Side chains at a nanobody interface with a staphylococcal EIIA domain

A histidine on a strand, with hydrophobic side chains for neighbours, marked the site we will look at. It belonged to the EIIA type-1 domain of the glucoside-specific PTS component EIICBA from Staphylococcus aureus, and the binder was a nanobody. Every structure and binding effect here, however believable, was computed rather than measured.

The target sequence: DQVFAGKMMGDGVGFIPEKGEIVAPFDGTVKTIFPTKHAIGLESESGVEVLIHIGIDTVKLNGEGFESLINVDEKVTQGQPLMKVNLAYLKAHAPSIVTPMIITN

The starting nanobody: EVQLVESGGGVVQPGGSLRLSCAASGFTFSINIDYWYRQAAGIERELIATIFSNGFTYYVDSVKGRFTISRDNSENTMYLQMNSLRAEDTGLYYCAREVLFTDDKIYWGQGTLVTVSS

Co-folded model of the target and the binder:
Amino acid sequence: DQVFAGKMMGDGVGFIPEKGEIVAPFDGTVKTIFPTKHAIGLESESGVEVLIHIGIDTVKLNGEGFESLINVDEKVTQGQPLMKVNLAYLKAHAPSIVTPMIITN
Amino acid sequence: EVQLVESGGGVVQPGGSLRLSCAASGFTFSINIDYWYRQAAGIERELIATIFSNGFTYYVDSVKGRFTISRDNSENTMYLQMNSLRAEDTGLYYCAREVLFTDDKIYWGQGTLVTVSS
């Protein structure tokens, strides 16, 4: 099971992933997966759109350290794994693994 | 056409302050992540600060407490306030914008030079 540390930031929270998986925070639909897999957009069943941005400056990793477990337009349930993340790799190559989660609508 | 233009660089003595600006134009949406990077001669470009559209910020340790990133969405402008400048802060400073959901792209400015010297 994953353990997250959250921090209040306006319309969202940031967390520190500890177990190398990013899971769905709610039931909904995958709306986008960034080409480098460092960010995932979701929409809840009530229409709330959320961005999960995995780590800081992780776009530069060009997909290394990320393995998507889902596809765009896939329905997901709360707690369902979305992305496997090599935390050791991210800690070595990115400034931080802090992962902002942002409401976008 | 989208564009980012930095300004505010210059020569300053150690301990001094500068405020950098990054004017964004041609962007039609507000869901983005803004960055400041710097590049010293002979060194890879390095992240120094980021700000998300909801106000979340992150700073690398070497600038934490001395630099402040901010943005003014009404003017589509991002800022970097740099205080207590040191010789090692010398370099070319770039802003960048990661646009989410619609473009899935990152855009770069041309850079503004900061020189900290006595």

Numbering ran sequentially along each chain, without an antibody scheme, which made our histidine His53. The binder's Ile33, in CDR1, and Phe52, in CDR2, both rested on it. CDR2 also covered the target's Ile56, Val98, Pro100 and Ile102, while CDR3 lay over its Phe34 and Leu51. Each step mutated the best design so far, which we will call the template.

1. We began with Tyr58Ser in CDR2 and Asp104Phe in CDR3. The tyrosine had lain against the target's Ile56, Pro95 and Ser96, hydrogen-bonding to the Pro95 backbone, and the aspartate had touched Phe34 and Pro35. Compared with the template, this binder showed a large loss of predicted affinity. It could not be placed reliably on the target, so no new contacts were available to tell us why.

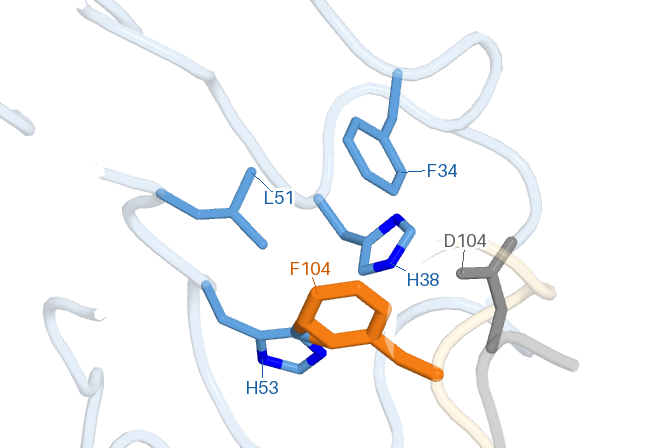
Asp104Phe near the target's Phe34, His38 and His53, the old binder laid onto the new pose, with the old side chain gray, the new one orange and target residues blue. Each close-up shows one of several predicted models, with close polar atoms joined by dashes; only those that persist from model to model count as bonds in the text.

2. Phe52Leu and Phe56Met replaced two CDR2 rings, the first contacting the target's His53, Ile56, Pro100 and Ile102, the second its Val98 and Pro100. Checked in silico, the pair looked like a severe downgrade. No trustworthy complex emerged. Both replacements were hydrophobic, which suggested that ring shape or size mattered at one position or both.

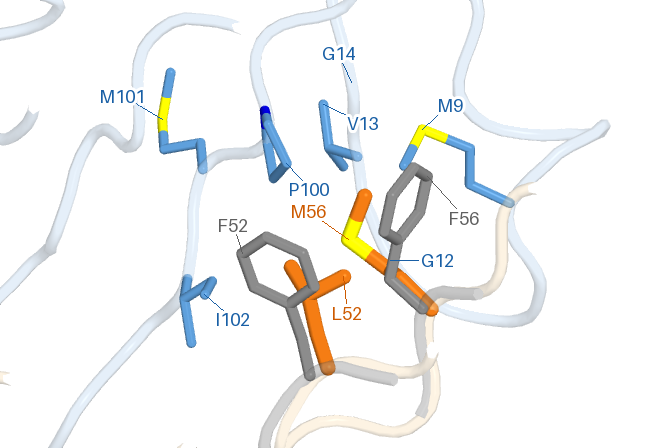
Phe52Leu and Phe56Met with the target's Met9, Pro100 and Ile102.

3. In CDR3, Phe101Ser and Asp104Gly removed a ring resting on the target's Thr32 and an acid beside its Phe34 and Pro35. Computed against the template, the outcome was positive for binding, and both mutations were carried forward. The serine made no lasting contact, and the glycine only grazed the target's Phe34 and Val59. Perhaps shedding a charge beside nonpolar residues helped, or the loop relaxed, but neither mutation was tested alone.

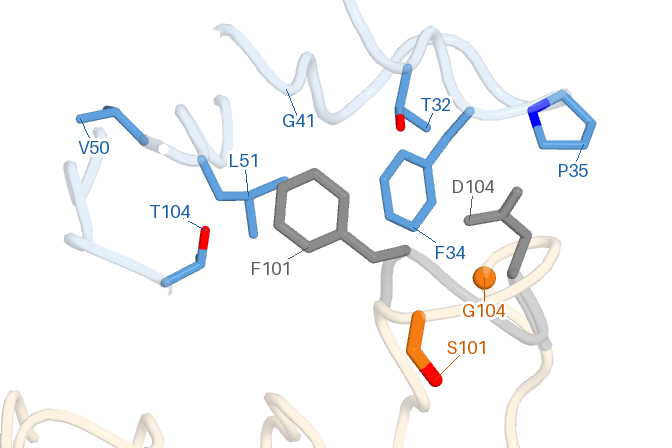
Phe101Ser and Asp104Gly with the target's Thr32, Phe34 and Pro35.

4. Ile31Thr in CDR1 came with Asn54Glu in CDR2, where the old residues had leaned on the target's Thr104 and Ile102, respectively. For this binder, the pair was predicted to hinder binding. The threonine hardly reached Thr104. The glutamate kept Ile102 and formed a backbone hydrogen bond with the target's Asp11, but that brought two negative charges close. Repulsion, thinner packing or both may have been responsible.

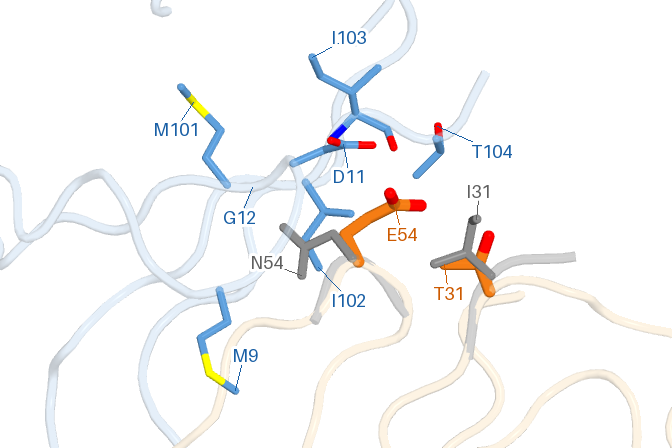
Ile31Thr and Asn54Glu with the target's Asp11, Ile102 and Thr104.

5. Phe56Val and Tyr58Ile put branched side chains in place of CDR2 rings that together covered the target's Ile56, Pro95, Ser96, Val98 and Pro100. Modelling suggested that the binder lost affinity. The valine turned to the target's Met9, and the isoleucine met Ile56 and Val98 without the hydrogen bond to Pro95. The binder's Phe52 also left His53 and Ile102, so the rings may have helped to seat the whole loop.

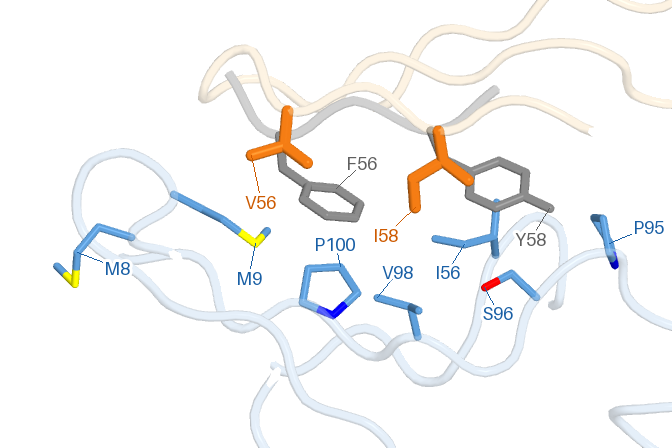
Phe56Val and Tyr58Ile with the target's Met9, Ile56, Pro95 and Val98.

6. Next came Ile31Gln, at the CDR1 contact with the target's Thr104, and Phe52Arg, at the CDR2 contact with its His53, Ile56, Pro100 and Ile102. Relative to the template, computed affinity fell steeply. The model found no convincing way to dock this variant. Burying a charge among mostly nonpolar residues was a plausible cost, although the glutamine could have contributed.

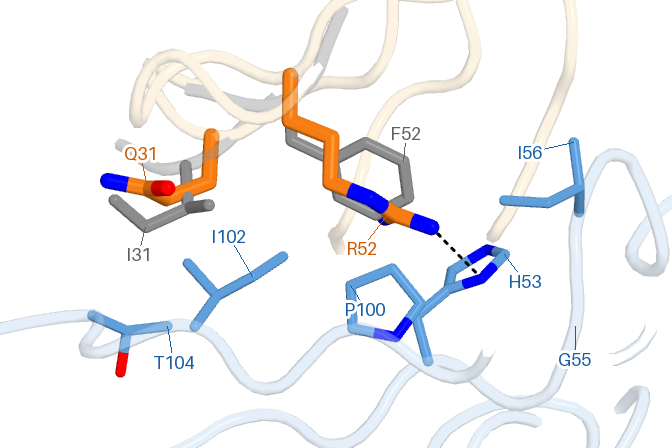
Ile31Gln and Phe52Arg with the target's His53, Pro100, Ile102 and Thr104.

7. Thr102Pro and Ile106Tyr both lay in CDR3, where the threonine had no regular partner and the isoleucine touched the target's Val59. On the computer this looked like an upgrade, and it became the template. The tyrosine kept Val59 and added a hydrogen bond to the target's Asp57, while the proline brushed Thr32, Phe34 and Pro35. A hydroxyl suits an aspartate and a proline stiffens a loop, so either could have helped.

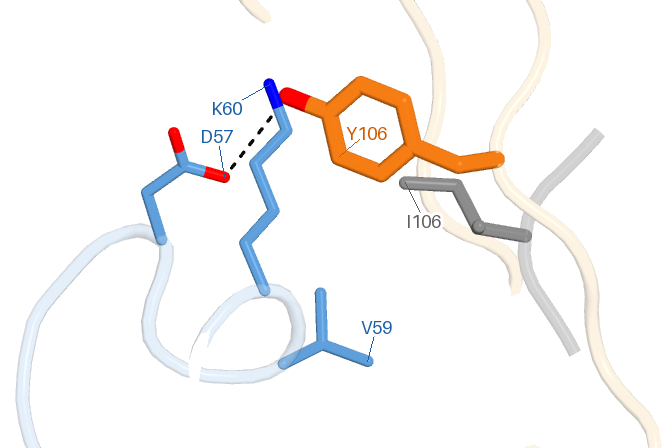
Ile106Tyr with the target's Asp57, Val59 and Lys60.

8. Phe52Lys and Gly55Asn changed the CDR2 ring on the target's His53 patch and a glycine just within reach of its Asp11. Calculated against the template, the result was strongly negative for binding. The binder's position was too uncertain for us to read contacts. As with arginine, a charge probably suited this patch poorly, though losing glycine might also have strained the turn.

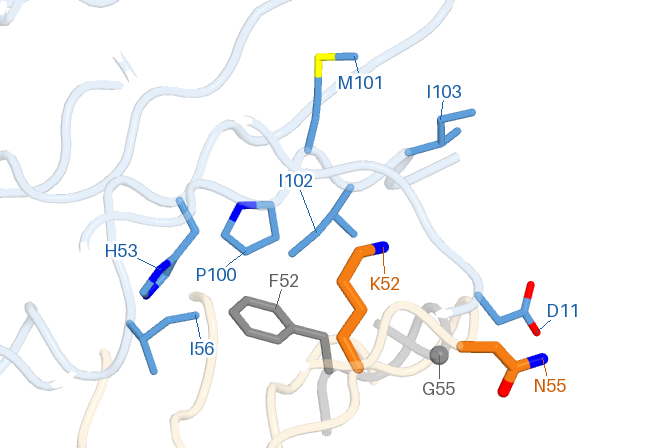
Phe52Lys and Gly55Asn with the target's Asp11, His53, Ile56 and Ile102.

9. Ser101Thr added a methyl group to a CDR3 residue that by now skimmed the target's Phe34. This mutation was predicted to be binding-neutral, and the template kept its serine. The threonine touched Phe34 just as lightly, so the extra methyl apparently had little to do.

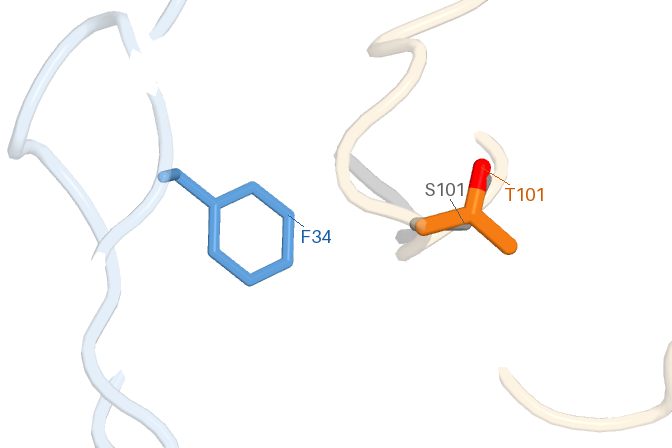
Ser101Thr with the target's Phe34.

10. Phe52Thr and Phe56Lys took us back to CDR2. The first ring had covered the target's His53, Ile56, Pro100 and Ile102, and the second its Met9, Gly12, Val98 and Pro100. Upon these mutations, modelling suggested, affinity dropped. The binder shifted, with the threonine holding only Ile102 and the lysine reaching the target's Val13 and forming a salt bridge with Asp11. That charge pair apparently could not repay the lost packing.

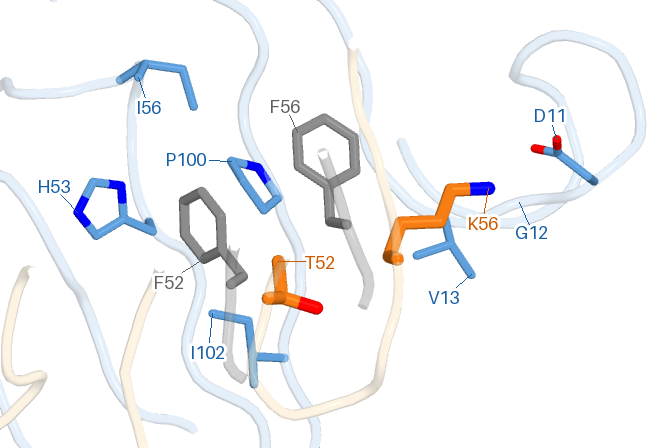
Phe52Thr and Phe56Lys with the target's Asp11, Val13, His53 and Ile102.

11. Leu100Thr altered the CDR3 residue that sat against the target's Leu51. In comparison with the template, the binder carrying it showed a loss of predicted affinity. The threonine contacted the target's Phe34 instead, and the binder's Phe52 came away from the target's Ile56. This single mutation suggested that a longer, nonpolar side chain was needed to reach the strand bearing Leu51.

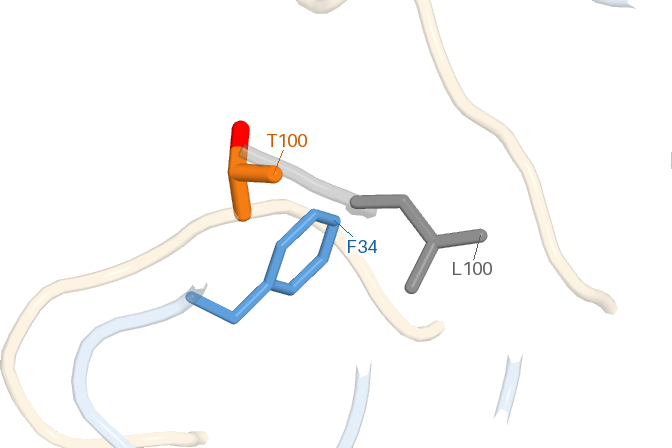
Leu100Thr with the target's Phe34, the old binder laid onto the new pose.

12. Phe52Pro and Tyr58Leu exchanged the CDR2 ring on the target's His53 patch and the one on its Ile56, Pro95 and Ser96. Examined in silico, they looked like a downgrade. The proline retained only the target's Ile102, and the leucine moved to Met9 and Val98, with no hydroxyl to offer Pro95. Again, nonpolar character alone seemed insufficient.

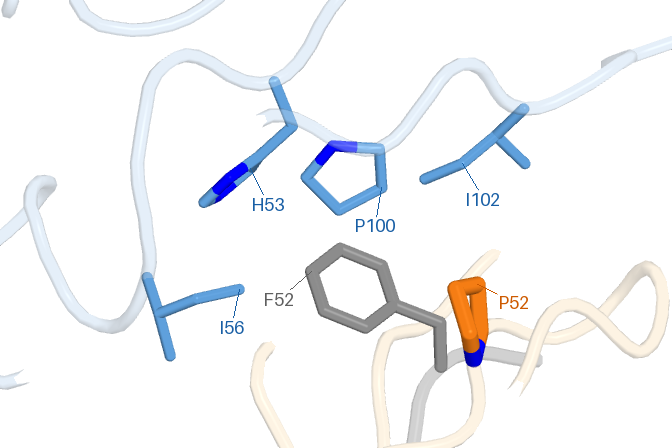
Phe52Pro with the target's His53, Ile56, Pro100 and Ile102.

13. Ile33Val trimmed one carbon from the CDR1 residue resting on the target's His53. The computed outcome against the template was positive for binding, and the valine was kept. It made only faint contact with His53, but the binder's Leu100 now settled against that histidine. The smaller side chain may have made room for CDR3 to fit more closely.

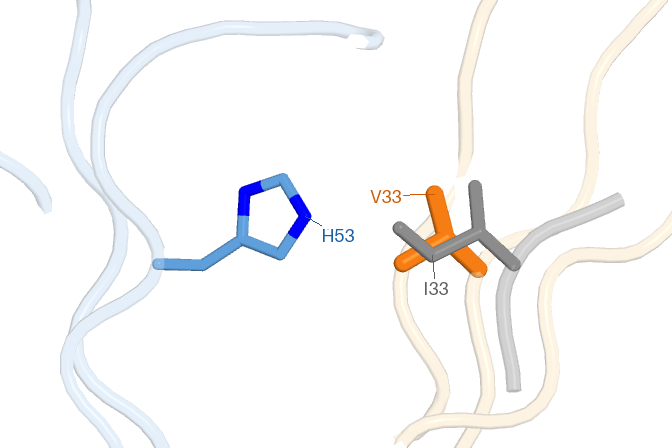
Ile33Val with the target's His53.

14. Asn54Asp placed a charge in CDR2, where the asparagine had touched the target's Ile102 and hydrogen-bonded to its Met101 backbone. For this binder, the mutation was neutral in the prediction, so the asparagine stayed. The aspartate kept Ile102 but lost the hydrogen bond, while the binder's Phe56 picked up the target's Met9. That bond was perhaps worth little, or its loss was offset.

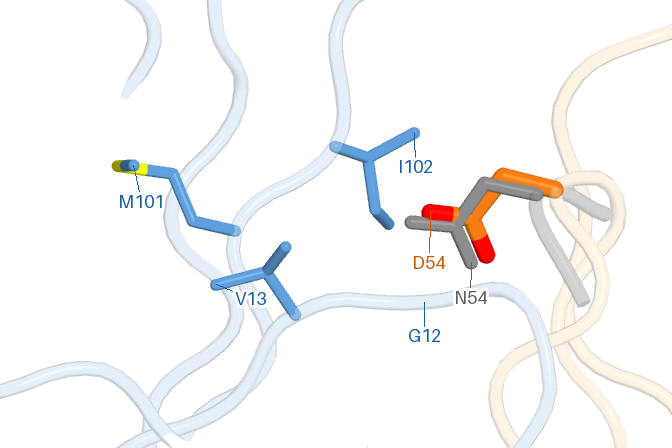
Asn54Asp with the target's Met101 and Ile102.

15. Phe56Thr removed a CDR2 ring from the target's Val98 and Pro100, and Pro102Phe introduced one in CDR3, where the proline now lay on the target's Phe34. Modelling indicated that the binder lost a great deal of affinity. It changed position, the threonine meeting the target's Met9 and hydrogen-bonding to the Gly12 backbone, while the new ring scarcely met Phe34. Both loops may have given up useful packing.

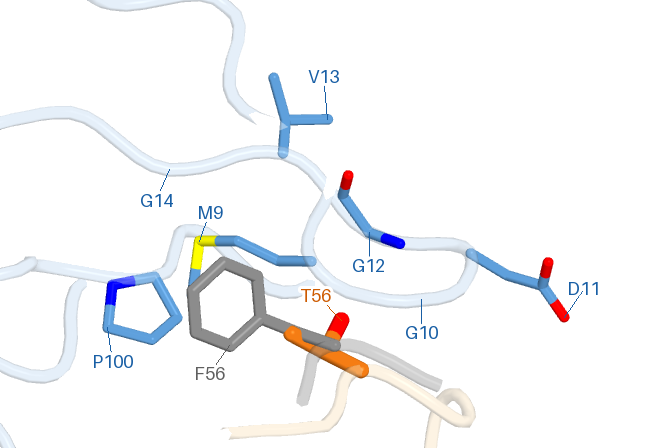
Phe56Thr with the target's Met9, Gly12 and Pro100.

16. Val33Asn put an amide at the CDR1 position that lightly touched the target's His53. Set beside the template, this binder showed lower predicted affinity. The asparagine only brushed the target's His53 and Ile102, and the binder's Leu100 lost its hold on the histidine. Since isoleucine had also fared worse than valine, the position seemed to prefer something both small and nonpolar.

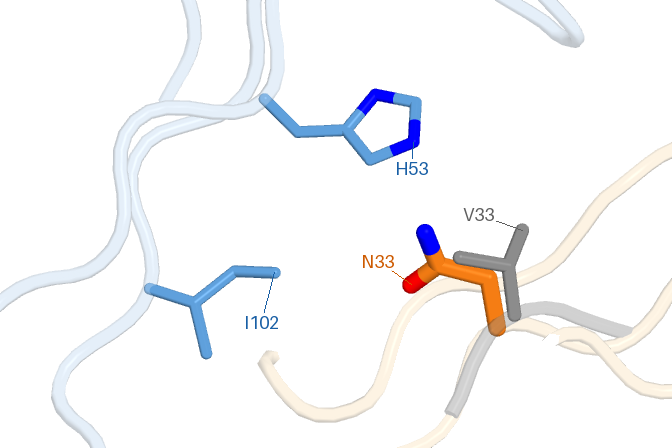
Val33Asn with the target's His53 and Ile102.

17. Phe52Trp enlarged the CDR2 ring on the target's His53, Ile56, Pro100 and Ile102, and Phe56Gln replaced the one on its Val98 and Pro100. Checked computationally, the pair looked like a downgrade. The tryptophan missed Ile56, the glutamine hydrogen-bonded to the target's backbone at Asp11 and Val13, and the binder's Tyr58 lost its bond to Pro95. CDR2 may have been drawn out of place, by either mutation or both.

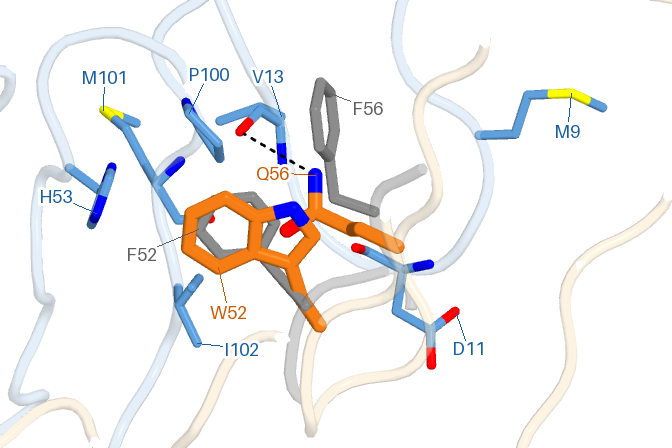
Phe52Trp and Phe56Gln with the target's Asp11, Val13, His53 and Pro100.

The best design overall was the template from step 13, carrying Ile33Val, Phe101Ser, Thr102Pro, Asp104Gly and Ile106Tyr. Its predicted binding was far better than that of the starting nanobody, and its interface was modelled with confidence.

Its sequence: EVQLVESGGGVVQPGGSLRLSCAASGFTFSINVDYWYRQAAGIERELIATIFSNGFTYYVDSVKGRFTISRDNSENTMYLQMNSLRAEDTGLYYCAREVLSPDGKYYWGQGTLVTVSS

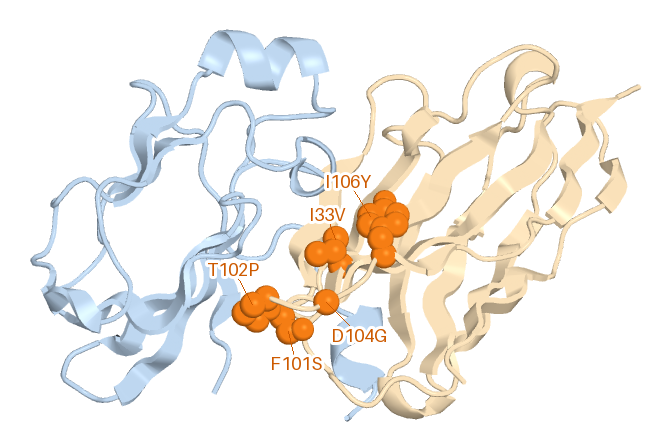
The whole final complex, with the target pale blue, the binder pale orange and the side chains that differ from the start as orange spheres.

So what did this target want? Above all, the predictions favored an aromatic CDR2, with Phe52 on the target's His53, Ile56, Pro100 and Ile102, Phe56 on its Val98 and Pro100, and Tyr58 hydrogen-bonded to its Pro95 backbone. Every variant that disturbed these rings fared worse, although each carried two mutations, so their separate worth remained uncertain.

Around the histidine, the predictions favored a small nonpolar residue at binder position 33 and a leucine's reach at 100. Further along CDR3, they preferred a small residue at 101 together with glycine at 104, and proline at 102 together with a tyrosine at 106 that could bond to the target's Asp57. The binder's Tyr37 also bonded to that aspartate, and its Glu98 to the target's His38 and His53, though neither was varied.

The things to avoid, on these predictions, were a positive charge at binder position 52, polar replacements at 33 and 100, and trading the packing of the CDR2 rings for polar contacts with the target's loop around Asp11.